User: The target is a DUF6881 domain-containing protein from Micrococcales, and the binder is a nanobody.

Target sequence: MISYLKVVWHHEFDDEPVFLFSEIEDGWEIRKVEKFRDGRSQYAGPEGSTGDTMLSETPMPSPAEIAEDPQFTLETIDTEDFDLEWRGAGGG

Starting nanobody: QVQLVETGGGLVQAGGSLRLSCVASGGTFSEYSFGWFRQAPGKERDFVAGISRRGGKTYYQDSVKGRFTISRDNAKNTVYLQMNSLKPEDTAVYYCKAIIRYYRGSPLPYEVWGRGTLVTVSS

This is the structural model for those sequences.
């Protein structure tokens, strides 16, 4: 089963991402896009990564666990939303 | 486990200065970004200053810019907040926060808070 998440990460830094997009297969992140306040993006996936973006090395937490943390706002997105961000980051 | 301990709070007269310290233990200090936040009685916790893990870039709330300076000493695992020209409205509990982007390979950032140190500025 494949699902998609958008996590809004609330913080004050310009050099950390503010949006974290994940493609998740059976609880594991298989593609990621990180988007910064100025609109630039970085990615990680099976064919490589940019910047310091890395795929998770642990299972993704549940949506409920993410939503309990006040540093995050969770949004469910679909395949088309994720693929737009993926291509915009250069993932191909 | 990452732990943060703030020190340096106290009572000071308006116009005075204080230097807060936040000592971090555990993990790799140079990989963390840090922030100082404050909470006045009856108010929400507000951002004061931040210092990035990437090149030490600094960030300040407008009301403290020019009066407060955040810095870090990676050799001492310590973040500082130098507070000059203090005003009564700076009275608050000051908290140090660490942000760890990739804690043990986790997909989401991890944050750690200190217990806080009280700063009281008398008129």
């Amino acid at each position: 089963m494949i699902s998609y998440l958008k996590v809004v990460w609330h913080h004050e830094f310009d050099d950390e991402p503010v949006f974290l997009f994940s493609e998740i297969e059976d609880g594991w992140e298989i593609r990621k896009v990180e988007k910064f306040r100025d609109g630039r993006s970085q990615y990680a996936g099976p064919e490589g990564s940019t910047g310091d973006t890395m795929l998770s090395e642990t299972p993704m937490p549940s949506p409920a666990e993410i939503a309990e943390d006040p540093q995050f706002t969770l949004e469910t997105i679909d395949t088309e939303d994720f693929d737009l961000e993926w291509r915009g980051a250069g993932g191909g | 486990q990452v732990q943060l301990v703030e020190t340096g709070g106290g009572l000071v007269q308006a116009g005075g200065s204080l230097r807060l310290s936040c000592v971090a233990s555990g993990g790799t200090f140079s990989e963390y970004s840090f922030g100082w936040f404050r909470q006045a009685p009856g108010k929400e916790r507000d951002f004061v200053a931040g210092i990035s893990r990437r090149g030490g870039k600094t960030y300040y709330q407008d009301s403290v810019k020019g009066r407060f300076t955040i810095s870090r000493d990676n050799a001492k695992n310590t973040v500082y907040l130098q507070m000059n020209s203090l005003k009564p409205e700076d009275t608050a509990v000051y908290y140090c926060k660490a942000i760890i982007r990739y804690y043990r390979g986790s997909p989401l950032p991890y944050e750690v808070w200190g217990r806080g140190t009280l700063v009281t500025v008398s008129s």

What is the site like?

Expert: It combines an acidic loop, E12 to E16, with a hydrophobic patch that includes the target's V7, W9, L20, I66 and F72. The nanobody's CDR2 faces the loop, and CDR3 covers the patch. Numbering is sequential along each chain, not an antibody scheme. Every structure and binding outcome here is computed, not measured.

User: What do S52P and R53G do together in CDR2?

Expert: This mutant comes out far behind the starting design in the prediction. Proline trades serine's hydrogen bond to the target's D15 for simple contact, and glycine gives up arginine's salt bridges to the target's E16 and D52. The binder's K57 also loses its bridge to the target's D14. Poorer charge pairing is a likely cause, though neither mutation is tested alone.

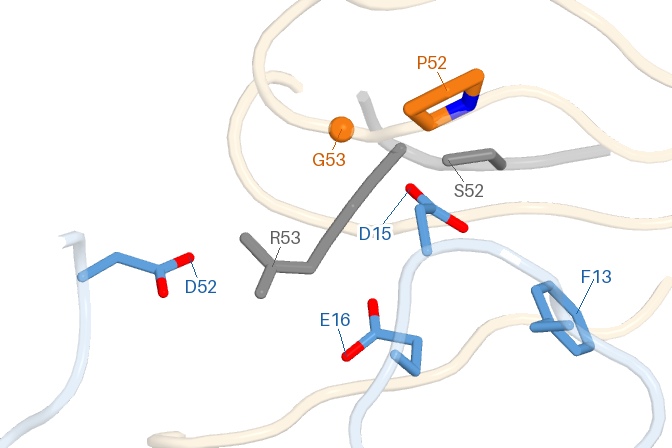
S52P and R53G beside the target's D15, E16 and D52, with old side chains gray, new ones orange and target residues blue. Throughout, dashed lines are the polar contacts of just the one model drawn; the text goes by what most predictions agree on, which may be fewer bonds.

User: How does P109G in CDR3 fare?

Expert: The prediction puts it far behind the starting design. Proline rests against the target's W9, L20 and F72, with a backbone hydrogen bond to Q71. The glycine mutant cannot be placed reliably, which suggests that the ring supplies important packing, loop stiffness or both.

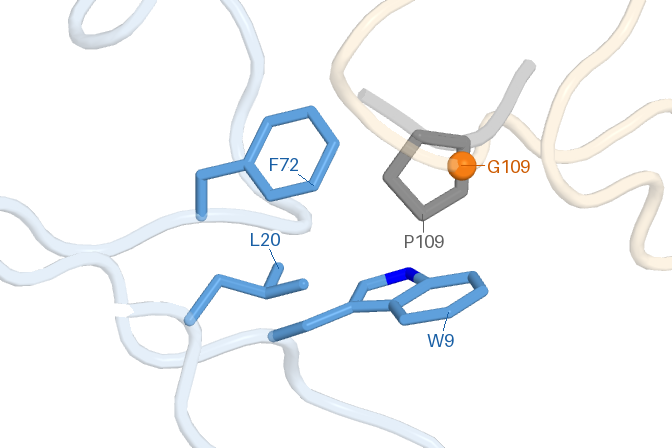
P109G with the target's W9, L20 and F72.

User: And L108Y, next door?

Expert: It comes out ahead in the prediction and becomes the running best. Leucine touches the target's V7, I66 and F72; tyrosine keeps those and reaches L20, M60 and P61, although the binder's P109 loses touch with L20. The ring probably covers the hydrophobic patch more fully than leucine does.

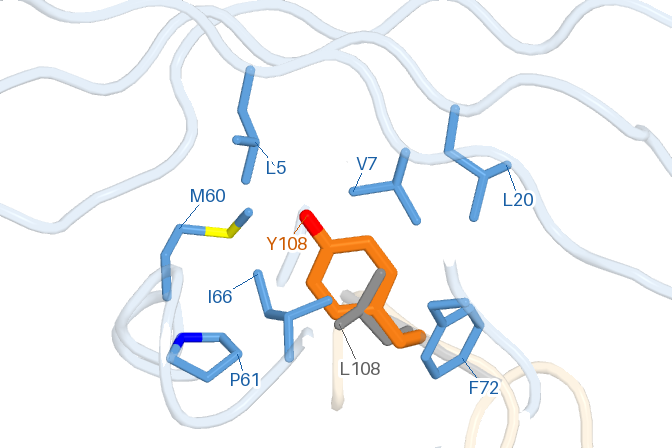
L108Y among the target's V7, L20, M60, P61, I66 and F72.

User: What about S33N in CDR1?

Expert: It comes out about level with the running best, so serine stays. Both residues lie against the target's F13. Asparagine adds a hydrogen bond to the target's E16, while the binder's I99 loses contact with F13, so gain and loss may cancel.

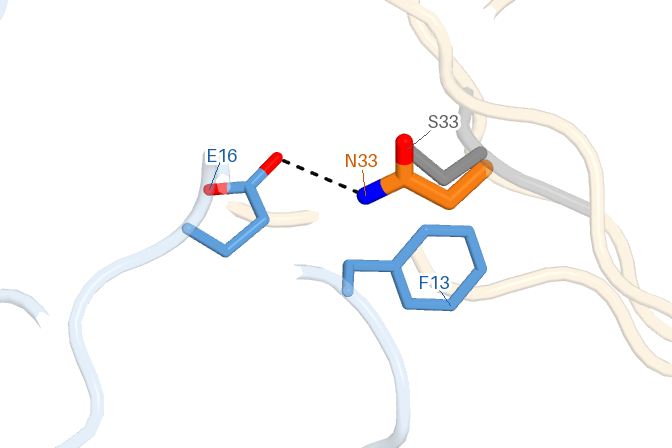
S33N near the target's F13 and E16.

User: What happens with F34I and Y108M together?

Expert: The pair comes out ahead in the prediction, and both are carried forward. Position 34 in CDR1 only grazes the target's F13, before and after. Methionine keeps the target's V7, P61, I66 and F72 but lets go of L20 and M60. The target's E16 gains a hydrogen bond from the binder's S33 and contact with R53, while the binder's R54 releases D15 and E16. Flexible methionine may fit the patch better, or isoleucine may shift the loops; neither can be credited alone.

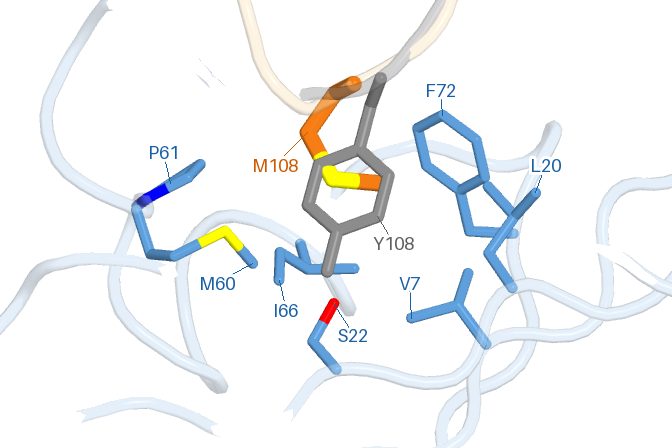
Y108M with the target's V7, L20, M60, P61, I66 and F72.

User: What does S33N do on this new background?

Expert: The prediction is again about level, and serine remains. It already hydrogen-bonds to the target's E16 here, so asparagine adds only some packing there. Meanwhile the binder's R53 loses its packing against E16, and P109 its backbone bond to the target's Q71.

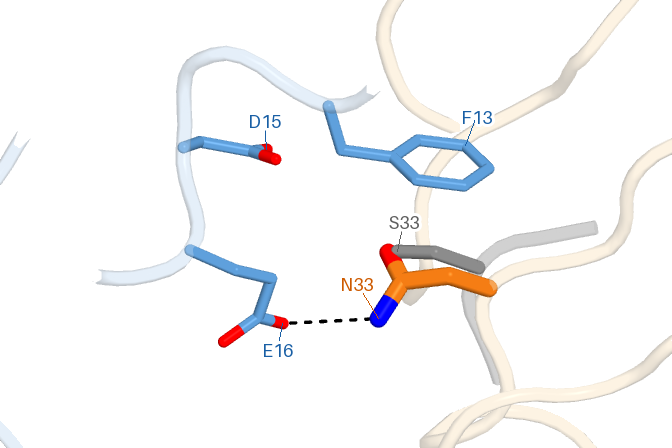
S33N with the target's F13, D15 and E16.

User: How about I99L in CDR3?

Expert: This mutant falls behind the running best in the prediction. Either isomer touches the target's W9, H11 and F13. Elsewhere, the binder's R54 and Y59 gain hydrogen bonds to the target's D15, while R53's packing against the target's E16 and P109's bond to Q71 disappear. These mixed changes do not clearly explain the result.

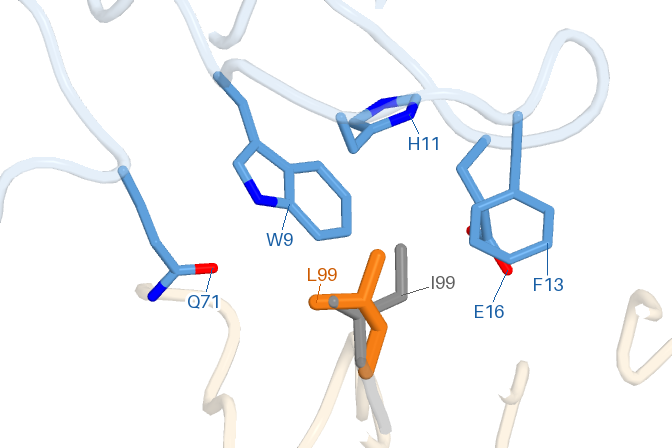
I99L beside the target's W9, H11 and F13.

User: What comes of P107G?

Expert: It comes out ahead in the prediction and joins the running best. Proline leans on the target's S56 and M60, whereas glycine hydrogen-bonds through its backbone to the target's K32 and S56. The binder's M108 now reaches M60, though P109 loses its bond to Q71. Removing the ring plausibly lets the backbone settle closer to the target.

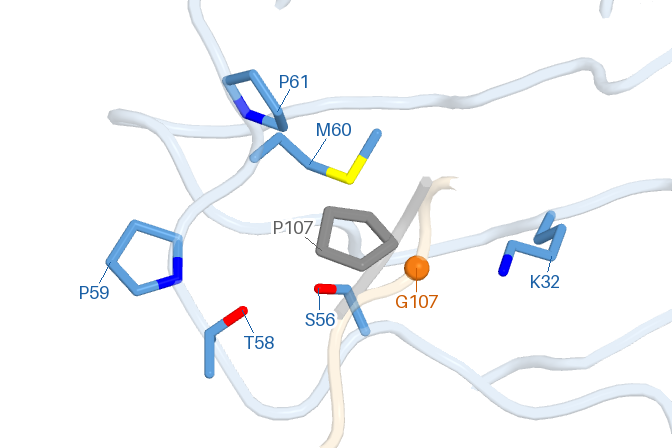
P107G near the target's K32, S56 and M60.

User: And Y102I?

Expert: It lands far behind in the prediction. Tyrosine lies against the target's T53 and M54 and hydrogen-bonds to E34 and the M54 backbone. Isoleucine merely brushes M54, apparently lacking both the reach and the hydroxyl that suit this spot.

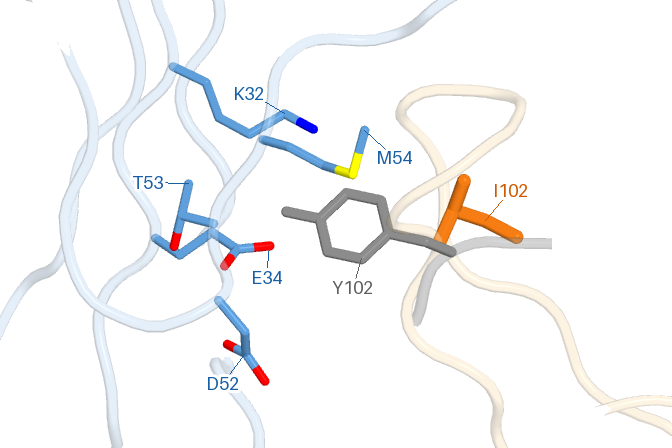
Y102I with the target's E34, T53 and M54.

User: What is the effect of E111D?

Expert: The mutant is roughly even with the running best, and glutamate stays. Both acids touch the target's Q71 and sit near its negatively charged D69, so shortening the side chain presumably leaves any repulsion in place.

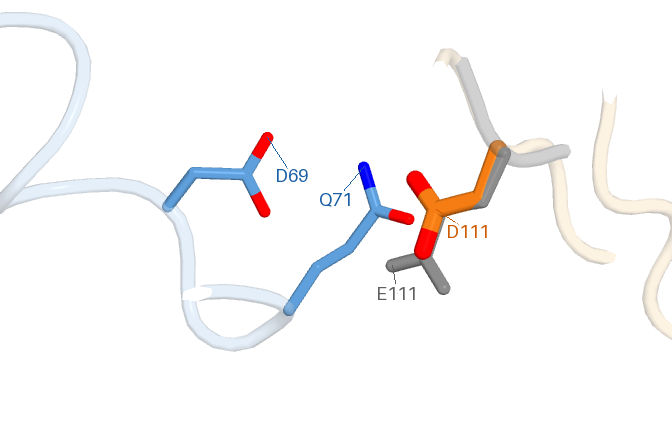
E111D beside the target's D69 and Q71.

User: How does G107H compare?

Expert: It comes out behind in the prediction. Histidine keeps the backbone bond to the target's S56, touches L20 and M60, and hydrogen-bonds to S22, E29 and K32. However, the binder's M108 loses the target's V7 and M60, and R101 gives up a salt bridge to the target's E16 and sits near positive K32. The added bulk seems to cost its neighbours more than it gains.

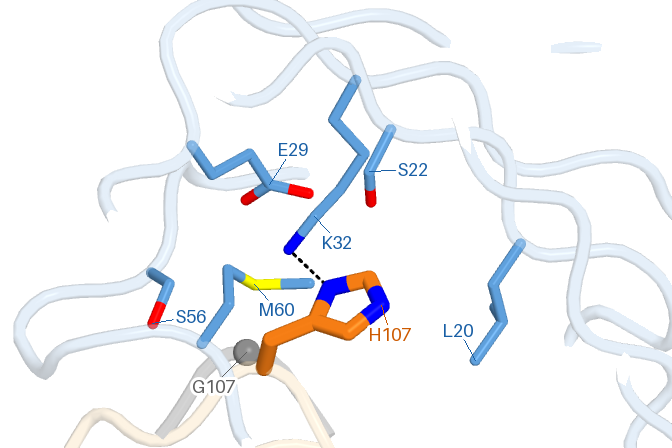
G107H among the target's L20, S22, E29, K32, S56 and M60.

User: What about G50P in CDR2 with G105A in CDR3?

Expert: The prediction places the pair behind the running best. Proline presses on the target's F13, which glycine hardly reaches, and alanine adds contact with the target's E57 while keeping the backbone bond there. But the binder's Y59 loses F13 and its bond to the target's D14 backbone, and G107 loses its bond to K32. Either mutation could be unsettling these neighbours.

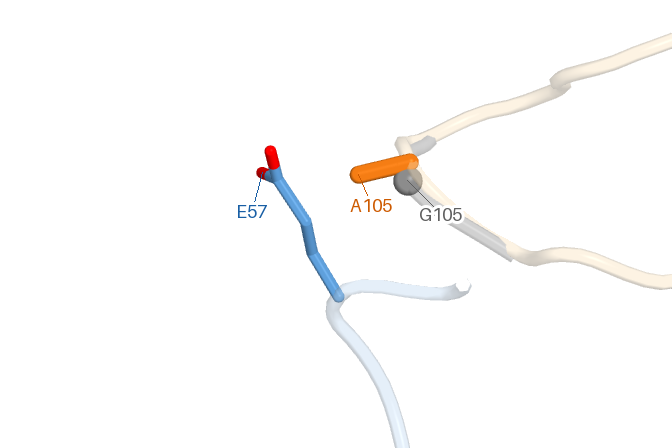
G105A next to the target's E57.

User: What does R101F do?

Expert: This mutant comes out behind in the prediction. Phenylalanine keeps arginine's contacts with the target's W9 and P17 and also touches L20 and E34, but cannot form the salt bridges to E16 and E34. Extra hydrophobic contact appears not to repay the lost charge pairing.

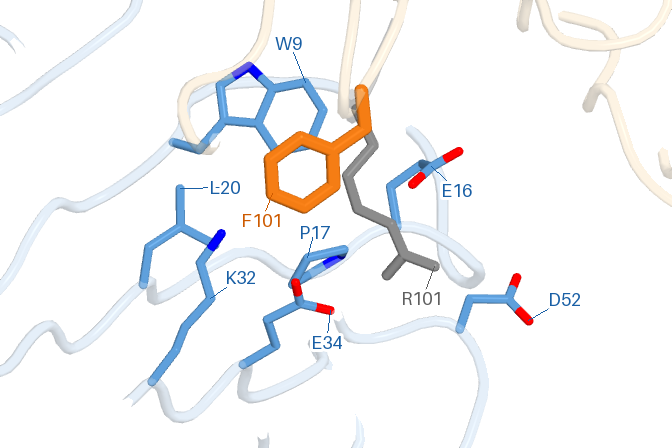
R101F with the target's W9, E16, P17, L20 and E34.

User: And I51V in CDR2?

Expert: The prediction is essentially unchanged, so isoleucine is retained. Both side chains only skim the target's F13, and removing a methyl group there probably matters little to the interface.

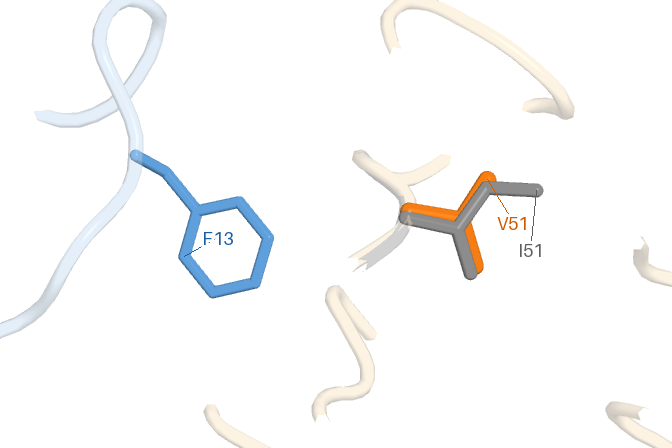
I51V near the target's F13.

User: How do Y102H and G107L fare together?

Expert: They come out far behind in the prediction. Histidine still touches the target's M54 and bonds to the D52 backbone, but loses tyrosine's hydrogen bonds to E34 and M54 and its contact with T53. Leucine lies against the target's K32, S56 and M60, keeping the backbone bond to S56 but not to K32. Both losses echo earlier mutants at these positions, though their shares cannot be separated.

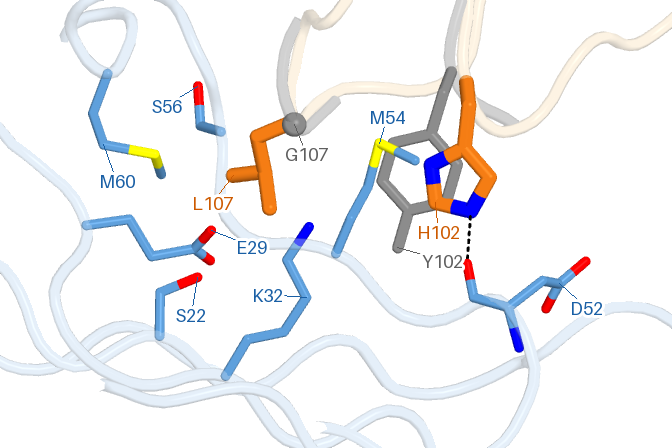
Y102H and G107L with the target's K32, D52, M54, S56 and M60.

User: What happens with S52K and P109E?

Expert: The prediction leaves this mutant far behind, with no trustworthy placement from which to read new contacts. It removes the serine that bonds to the target's D15 and the proline that covers W9, L20 and F72. A charge on that hydrophobic patch is a plausible cause, and P109G also points to proline's importance, but lysine may contribute.

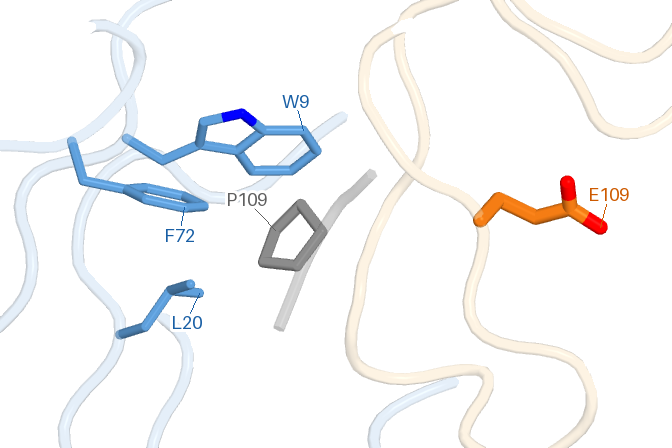
P109E laid onto the earlier design's pose, with the target's W9, L20 and F72.

User: Which design is best overall?

Expert: The one carrying F34I, P107G and L108M, the last reached by way of tyrosine. It comes out far ahead of the starting design in the prediction, with a confidently modelled interface.

Final nanobody: QVQLVETGGGLVQAGGSLRLSCVASGGTFSEYSIGWFRQAPGKERDFVAGISRRGGKTYYQDSVKGRFTISRDNAKNTVYLQMNSLKPEDTAVYYCKAIIRYYRGSGMPYEVWGRGTLVTVSS

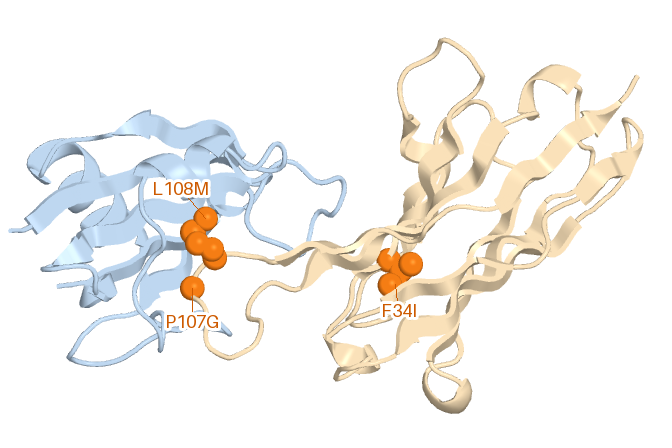
The whole final complex, with the target pale blue, the binder pale orange and side chains that differ from the start as orange spheres.

User: What does this target want from a binder?

Expert: The predictions favor a CDR3 that fits the hydrophobic patch closely: isoleucine rather than leucine at 99, proline at 109, and a long hydrophobic side chain at 108, where methionine does best, tested only alongside I34. Glycine suits 107, where the backbone itself bonds to the target's K32 and S56.

Around the patch, they favor partners for the target's acids. The binder's R101 pairs with E16 and E34, and Y102 offers a hydroxyl for E34 and a ring for M54. In CDR2, small polar S52 and positive R53, R54 and K57 meet the target's D14, D15, E16 and D52, while aromatic Y59 rests on F13.

They argue against replacing the binder's P109 or Y102, stripping positive charge from the acidic surface, or adding bulk at 107. Additional contacts do not by themselves improve predicted binding, particularly when neighbouring residues lose theirs.